Designing a minibinder against an N-acetyltransferase domain-containing protein

Target sequence: MNSEAKQLFYHLCQQYDALSQDLESRAFPEFSETITHPLGHCFVRCPVGSQRFSIVAVNFSPSVRGQGVLTAFIDYIKSHPYHYQGVEVAIIENKSLAKRLLSLGWKYKSLFSKIFFANKPTLVKDFQSA

Starting binder sequence: QPTFKAEKYRFDFDFDGKKIRIEIHKITDSGEKKIRYYVVVYVYDPKNPEKSKDPFFIGIYDEYF

Predicted structure:
Amino acid sequence: MNSEAKQLFYHLCQQYDALSQDLESRAFPEFSETITHPLGHCFVRCPVGSQRFSIVAVNFSPSVRGQGVLTAFIDYIKSHPYHYQGVEVAIIENKSLAKRLLSLGWKYKSLFSKIFFANKPTLVKDFQSA
Amino acid sequence: QPTFKAEKYRFDFDFDGKKIRIEIHKITDSGEKKIRYYVVVYVYDPKNPEKSKDPFFIGIYDEYF
């Protein structure tokens, strides 16, 4: 991972931690946020309960693509689960990413999604307690 | 160097005993000369909180300038 990609990765993790710790002031059962950095942005949904943290969309600068930033961010979330039951990556346009996640044991969010949205799947991974 | 400018707009109101939240996230990408809008609608029904686990609507809209 190059220096720019590391900077983006650290920013995503810092913002994820901040968002995940500031839930008691929320009136709704979730909120959405756009994590913004000069090298990219990430639109996320943060449930206040034990549902899944959702990565809805990412847009990274070409200079940081192919560096494993999204994968590293997902691994960070798995290591720092807070109250979440799992992680979701929604509306996946990158077919190689979807294939990779499926090979790592990720599942379609629903049978409906698998059949009717196969071109832009939503994949989920639930955390395991020890 | 491209930059992203983010603006978040939130509209909360009560309707028919429910709490409704509309959020619009406007992301200006100066490098691609594009504005992306993320639109999220939440409907919270205090009588049926389990039905409020997912947003009612999520939309993505792109505009070029």
């Amino acid at each position: 991972m190059n220096s720019e990609a590391k900077q983006l990765f650290y920013h995503l993790c810092q913002q994820y931690d901040a968002l995940s710790q500031d839930l008691e002031s929320r009136a709704f059962p979730e909120f959405s946020e756009t994590i913004t950095h000069p090298l990219g942005h990430c639109f996320v949904r943060c449930p206040v309960g034990s549902q899944r943290f959702s990565i809805v969309a990412v847009n990274f600068s070409p200079s940081v693509r192919g560096q494993g930033v999204l994968t590293a961010f997902i691994d960070y979330i798995k290591s720092h689960p807070y109250h979440y039951q799992g992680v979701e990556v929604a509306i996946i346009e990158n077919k190689s990413l979807a294939k990779r996640l499926l090979s790592l044991g990720w599942k379609y969010k629903s049978l409906f999604s698998k059949i009717f949205f196969a071109n832009k799947p939503t994949l989920v991974k639930d955390f395991q307690s020890a | 160097q491209p930059t992203f400018k983010a603006e978040k707009y939130r509209f909360d109101f009560d309707f028919d005993g429910k709490k409704i939240r509309i959020e619009i996230h406007k992301i200006t990408d100066s490098g691609e000369k594009k504005i992306r809008y993320y639109v999220v609608v939440y409907v919270y029904d205090p009588k049926n909180p389990e039905k409020s686990k997912d947003p009612f609507f999520i939309g993505i809209y792109d505009e070029y300038f």

The structures and binding outcomes here are all computed predictions, with no measurements behind them.

1. Binder Arg21, on strand 2, rests against the target's Phe28. True or false: compared with the starting design, our first incumbent, R21Q changes predicted binding very little. Result: True. Gln21 also lies against Phe28, which suggests that this contact needs no positive charge. The incumbent stays.

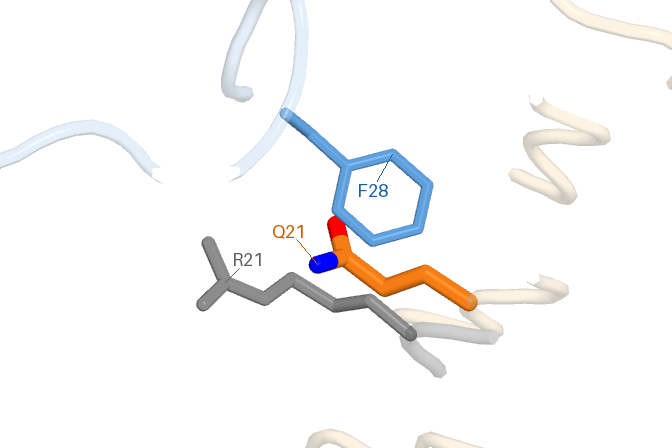
R21Q beside target Phe28, with the old side chain in gray, the new one in orange and the target in blue. Each close-up shows one of several predicted models, with close polar atoms joined by dashes; the description keeps to bonds found in a majority of the models.

2. Binder Ile27, on strand 2, touches target Thr34 and His41. Binder Tyr38, on strand 3, hydrogen-bonds to His41 and lies against it and target Phe43 and Ala57. Would a candidate with I27V and Y38M be expected to bind less well than the incumbent? Result: No, about as well. Val27 keeps only His41, and Met38 only Phe43. New contacts may compensate: binder Ala6 meets Thr34, binder Ile58 meets Phe43, and binder Arg36 forms a salt bridge with target Glu93. Neither swap is kept.

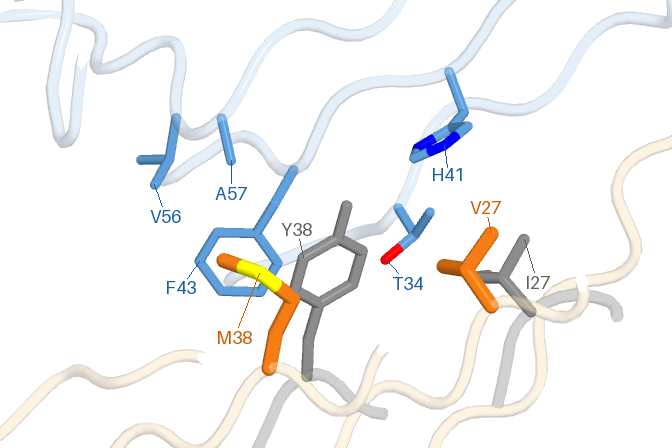
I27V and Y38M with target Thr34, His41, Phe43, Val56 and Ala57.

3. Does R21K, which replaces the binder arginine lying against target Phe28, compromise predicted recognition? Result: No, recognition is essentially unaffected. Lys21 preserves both the charge and the Phe28 contact. It adds a hydrogen bond to the backbone of target Glu30, with no evident benefit, and Arg21 stays.

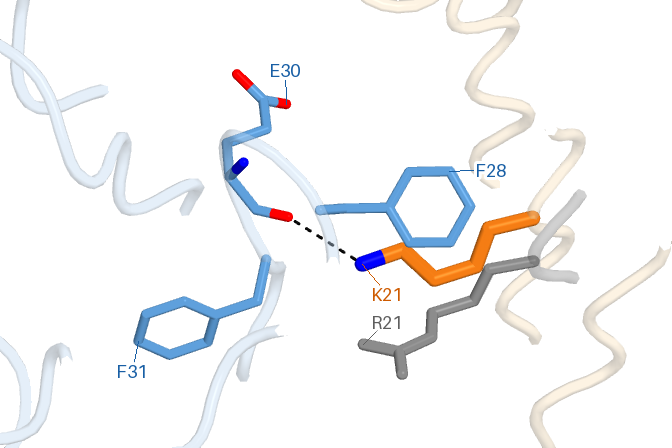
R21K with target Phe28, Glu30 and Phe31.

4. Binder Glu23, on strand 2, hydrogen-bonds to target Ser32. In which direction, if any, does E23K move predicted binding? Result: No directional change. Lys23 bonds to Ser32 and its backbone. Meanwhile, binder Lys8 loses its bond to that backbone and settles against target Glu33, and binder Lys19 leaves target Phe28. A serine hydroxyl can donate or accept hydrogen bonds, which may be why either charge is tolerated. Glu23 stays.

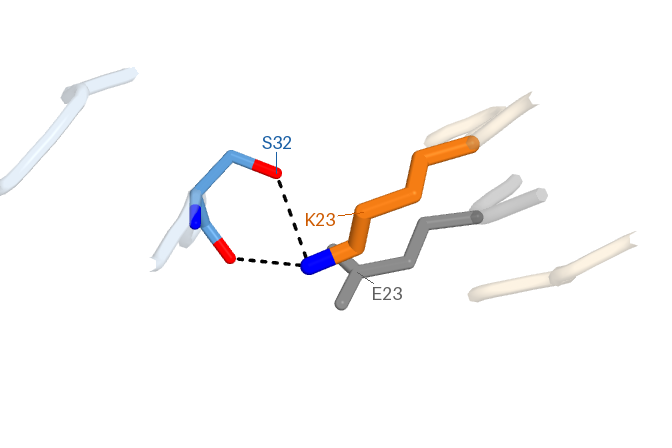
E23K beside target Ser32.

5. Binder Tyr42, on strand 3, lies against target Phe28 and Glu30 and hydrogen-bonds to the latter. What is the verdict on Y42E? Result: Neutral, by prediction. Glu42 still touches Glu30, bringing like charges together, but loses Phe28. Binder Asp54 loses its salt bridge to target Arg45, while binder Phe4 gains contact with target Leu39. The contacts do not explain why this costs so little. The incumbent stays.

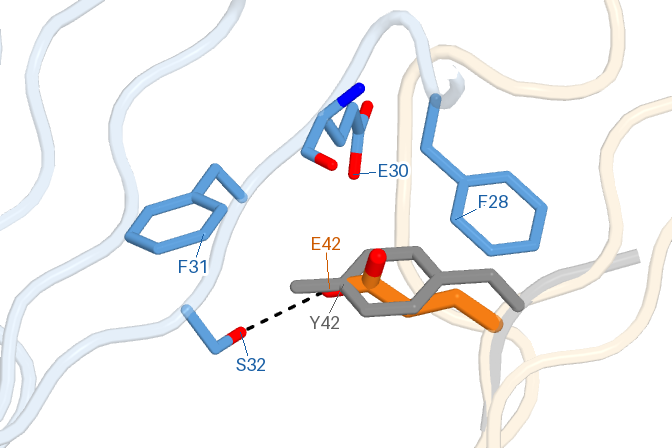
Y42E with target Phe28, Glu30, Phe31 and Ser32.

6. Binder Ala6, on strand 1, only grazes target Thr36, while binder Tyr42 contacts target Phe28 and Glu30. If A6S and Y42L are made together, is the predicted binder stronger or weaker? Result: Stronger, and both swaps are carried forward. Ser6 still hardly reaches Thr36. Leu42 keeps both neighbors without the hydrogen bond, and binder Asp54 loses its salt bridge to target Arg45. A compact nonpolar side chain may suit the surface by Phe28, but neither swap can be credited alone.

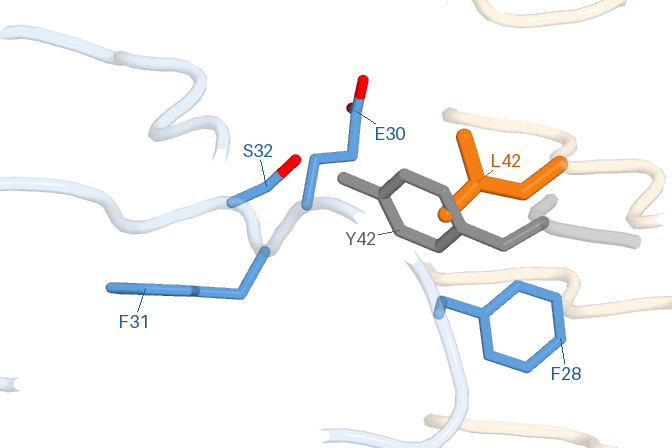
Y42L with target Phe28, Glu30, Phe31 and Ser32.

7. Binder Asp12, on strand 1, makes only glancing contact with target Phe28. True or false: compared with the incumbent, D12Q changes predicted binding very little. Result: False; predicted binding deteriorates. Gln12 now rests against Phe28, so the contacts offer no clear reason for the decline. Asp12 stays.

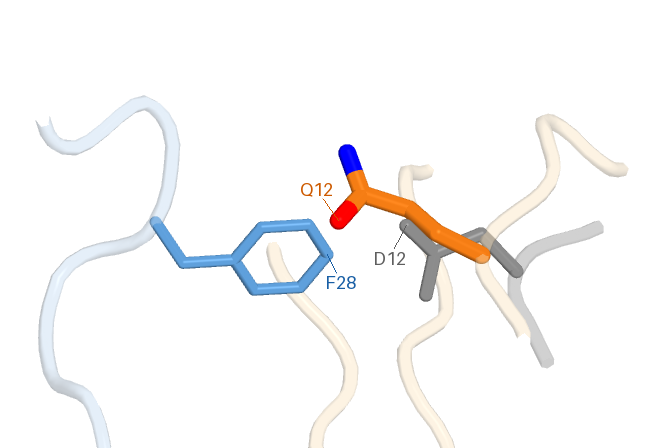
D12Q beside target Phe28.

8. Binder Ile27 sits against target Thr34 and His41. Would the I27Q candidate be expected to bind less well than the incumbent? Result: No, about as well. Gln27 keeps both contacts and hydrogen-bonds to Thr34. Binder Ser6 gains contact with Thr34 and a bond to target Thr36, and binder Phe4 reaches target Ser61, but binder Tyr38 lets go of His41. The gains and losses may cancel. The swap is not kept.

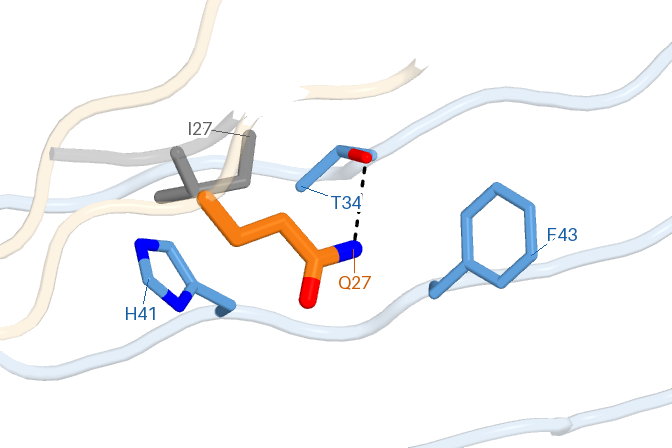
I27Q with target Thr34, His41 and Phe43.

9. Binder Phe4, on strand 1, lies against target Pro38, Gly40 and His41. Does F4H compromise predicted recognition? Result: No, predicted recognition improves, and this candidate becomes the incumbent. His4 touches Gly40 and hydrogen-bonds to His41. Histidine keeps a flat ring while adding nitrogens able to form hydrogen bonds, which probably suits this partly polar site.

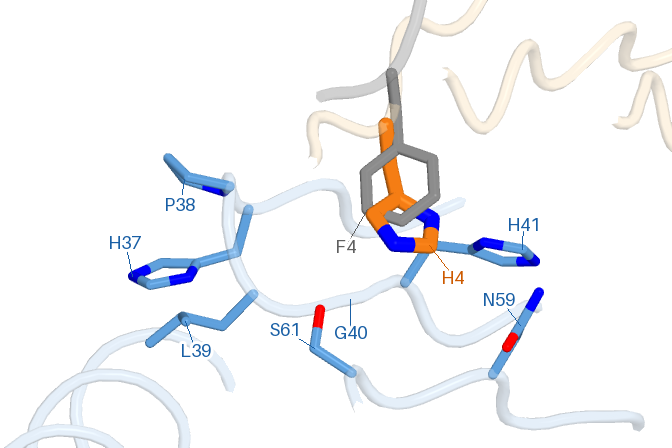
F4H with target His37, Pro38, Leu39, Gly40, His41, Asn59 and Ser61.

10. In the new incumbent, binder Ile27 still touches target Thr34 and His41. What is the verdict on I27F? Result: Strongly detrimental to predicted binding. Phe27 retains only His41, and binder His4 loses both its contact with target Gly40 and its bond to His41. The bulky ring probably crowds this region and disturbs the neighboring histidine on the binder. The incumbent stays.

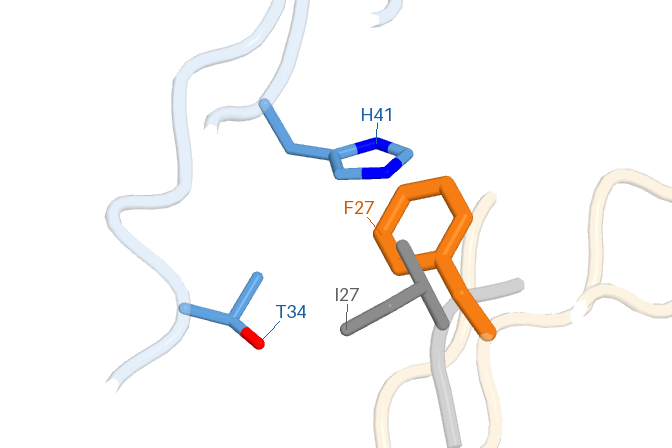
I27F with target Thr34 and His41.

11. Binder Lys19, on strand 2, leans on target Phe28. If K19W is made, is the predicted binder stronger or weaker? Result: Weaker. Trp19 covers target Ala27 as well as Phe28, but binder His4 loses its hydrogen bond to target His41. The large ring may shift how the binder sits, at a cost elsewhere in the interface. Lys19 stays.

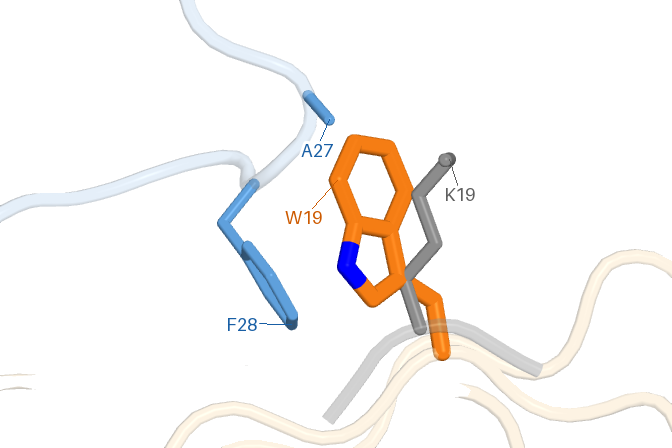
K19W with target Ala27 and Phe28.

12. Binder Tyr38 hydrogen-bonds to target His41 and lies against it, Phe43 and Ala57. True or false: compared with the incumbent, Y38F changes predicted binding very little. Result: False; predicted binding improves, and the swap is kept. Phe38 meets target Phe43, Arg45 and Val56, and binder Ile27 and Arg36 also reach Phe43. Binder His4 trades target Gly40 and its His41 bond for a bond to the backbone of target His37, while binder Glu32 loses its salt bridge to target Arg65. Removing the hydroxyl may let the ring settle on a more nonpolar patch, outweighing these losses.

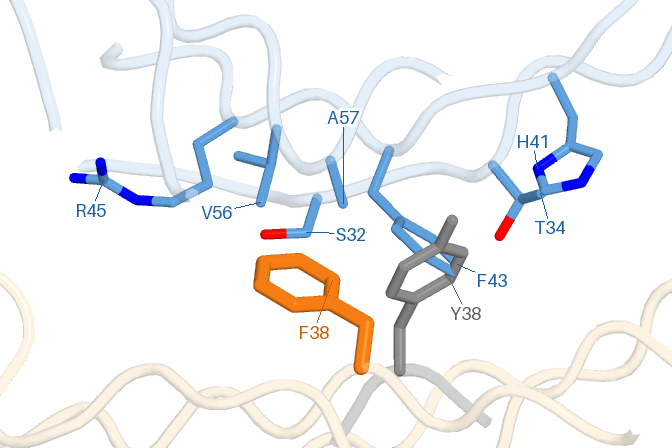
Y38F with target Ser32, Thr34, His41, Phe43, Arg45, Val56 and Ala57.

13. Binder Ile27 now touches target Thr34, His41 and Phe43. Would the I27A candidate be expected to bind less well than the incumbent? Result: No, it is predicted to bind better, and it takes over. Ala27 touches only His41, and binder Ile60 leaves target Phe43 and Ala57. Binder His4 exchanges its bond to target His37 for a backbone-to-backbone bond with Pro38 and contacts with Leu39 and Gly40. The smaller side chain may give strand 1 room to fit against that target loop.

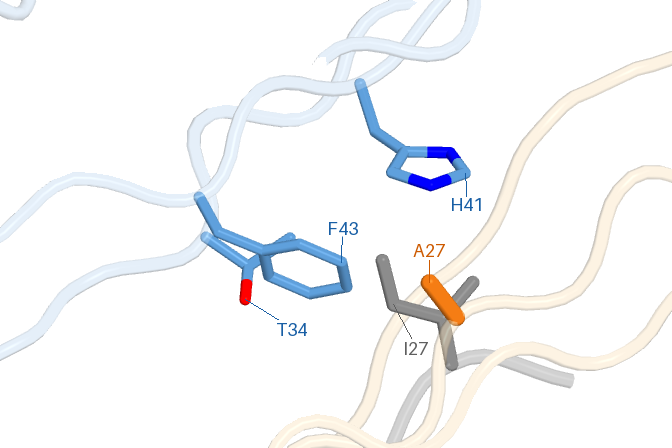
I27A with target Thr34, His41 and Phe43.

14. Besides its backbone bond with target Pro38, binder His4 now hydrogen-bonds to target His41 and Ser61 and touches Leu39, Gly40 and Asn59. Does H4F compromise predicted recognition? Result: Yes, predicted recognition is compromised. Phe4 touches all of these residues and target Phe60, but makes none of the hydrogen bonds. As with candidate 9, polar pairing seems to matter more here than broad contact. His4 stays.

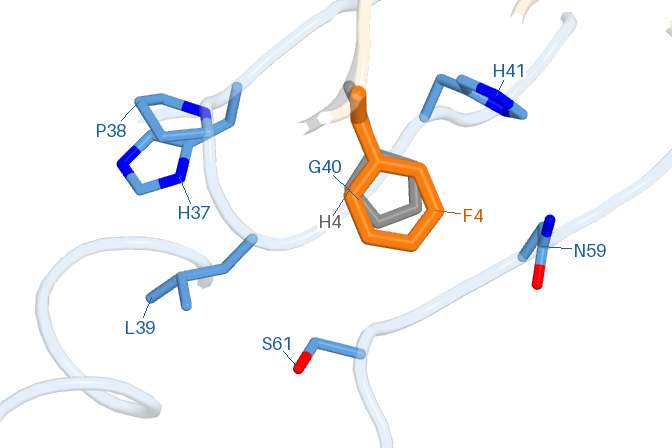
H4F with target His37, Pro38, Leu39, Gly40, His41, Asn59 and Ser61.

15. H4T puts a small polar side chain in place of the binder histidine bonded to target Pro38, His41 and Ser61. In which direction, if any, does predicted binding move? Result: Downward. Thr4 touches target Thr36 and His41 without those bonds. Binder Ser6 loses its hold on Thr36 and binder Ala27 leaves His41, although binder Ile60 regains target Ala57. Polarity alone seems insufficient, perhaps because threonine lacks histidine's reach. The incumbent stays.

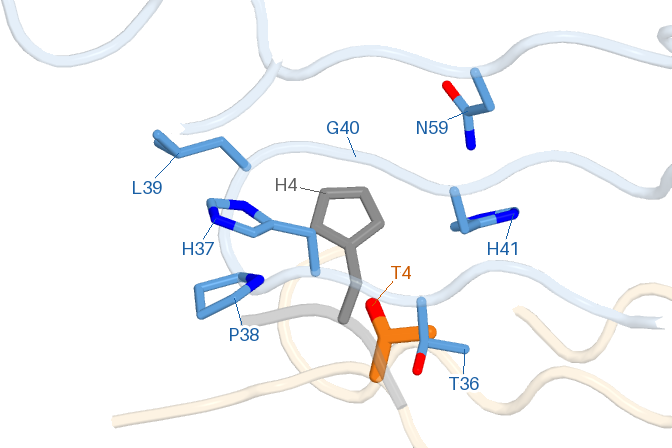
H4T with target Thr36, His37, Pro38, Leu39, Gly40, His41 and Asn59.

16. Binder Lys8, on strand 1, forms a salt bridge with target Glu33 and a hydrogen bond to the backbone of target Ser32. What is the verdict on K8M? Result: Neutral for predicted binding. Met8 makes no lasting contact with the target, but binder Arg36 bonds to the backbone of target Ala57 and binder Ile60 meets target Phe43. Either these gains compensate or the lysine contributes little. Lys8 stays.

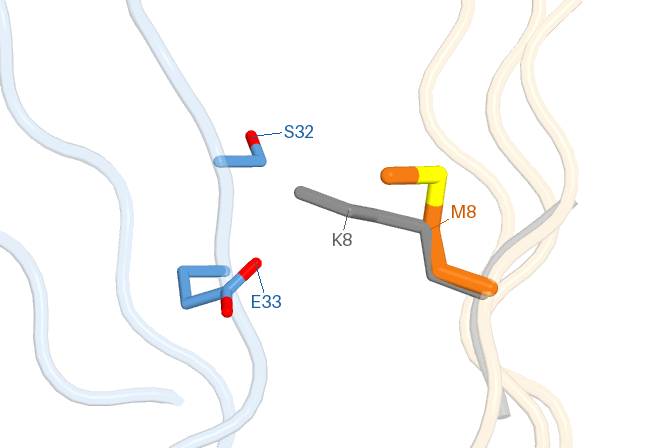
K8M with target Ser32 and Glu33.

The best design overall is candidate 13, which carries F4H, A6S, I27A, Y38F and Y42L. It is predicted to bind far better than the starting design, and its interface is modelled with confidence.

Final binder sequence: QPTHKSEKYRFDFDFDGKKIRIEIHKATDSGEKKIRYFVVVLVYDPKNPEKSKDPFFIGIYDEYF

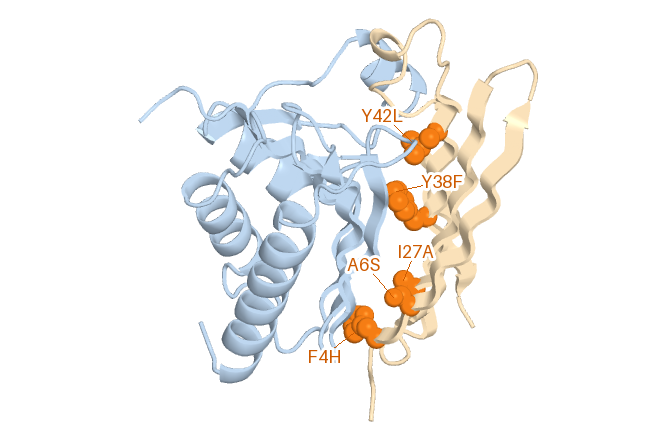
The final complex, with the target in pale blue, the binder in pale orange and the side chains that differ from the start as orange spheres.

The predictions favor a binder that fits closely around target His41 and Phe43. At binder position 4 they prefer histidine, which can hydrogen-bond to target His41 and Ser61, over phenylalanine or threonine. They favor a small alanine at position 27, against His41, and phenylalanine over tyrosine at position 38, against Phe43. Binder Ser6, which ends up bonded to target Thr36, and Leu42, against target Phe28 and Glu30, are supported only as a pair.

Binder positions 8, 21 and 23 tolerate the swaps tried, including changes of charge. The predictions argue most strongly against a bulky ring at position 27, and also against tryptophan at 19 and glutamine at 12, even though both add contact around target Phe28.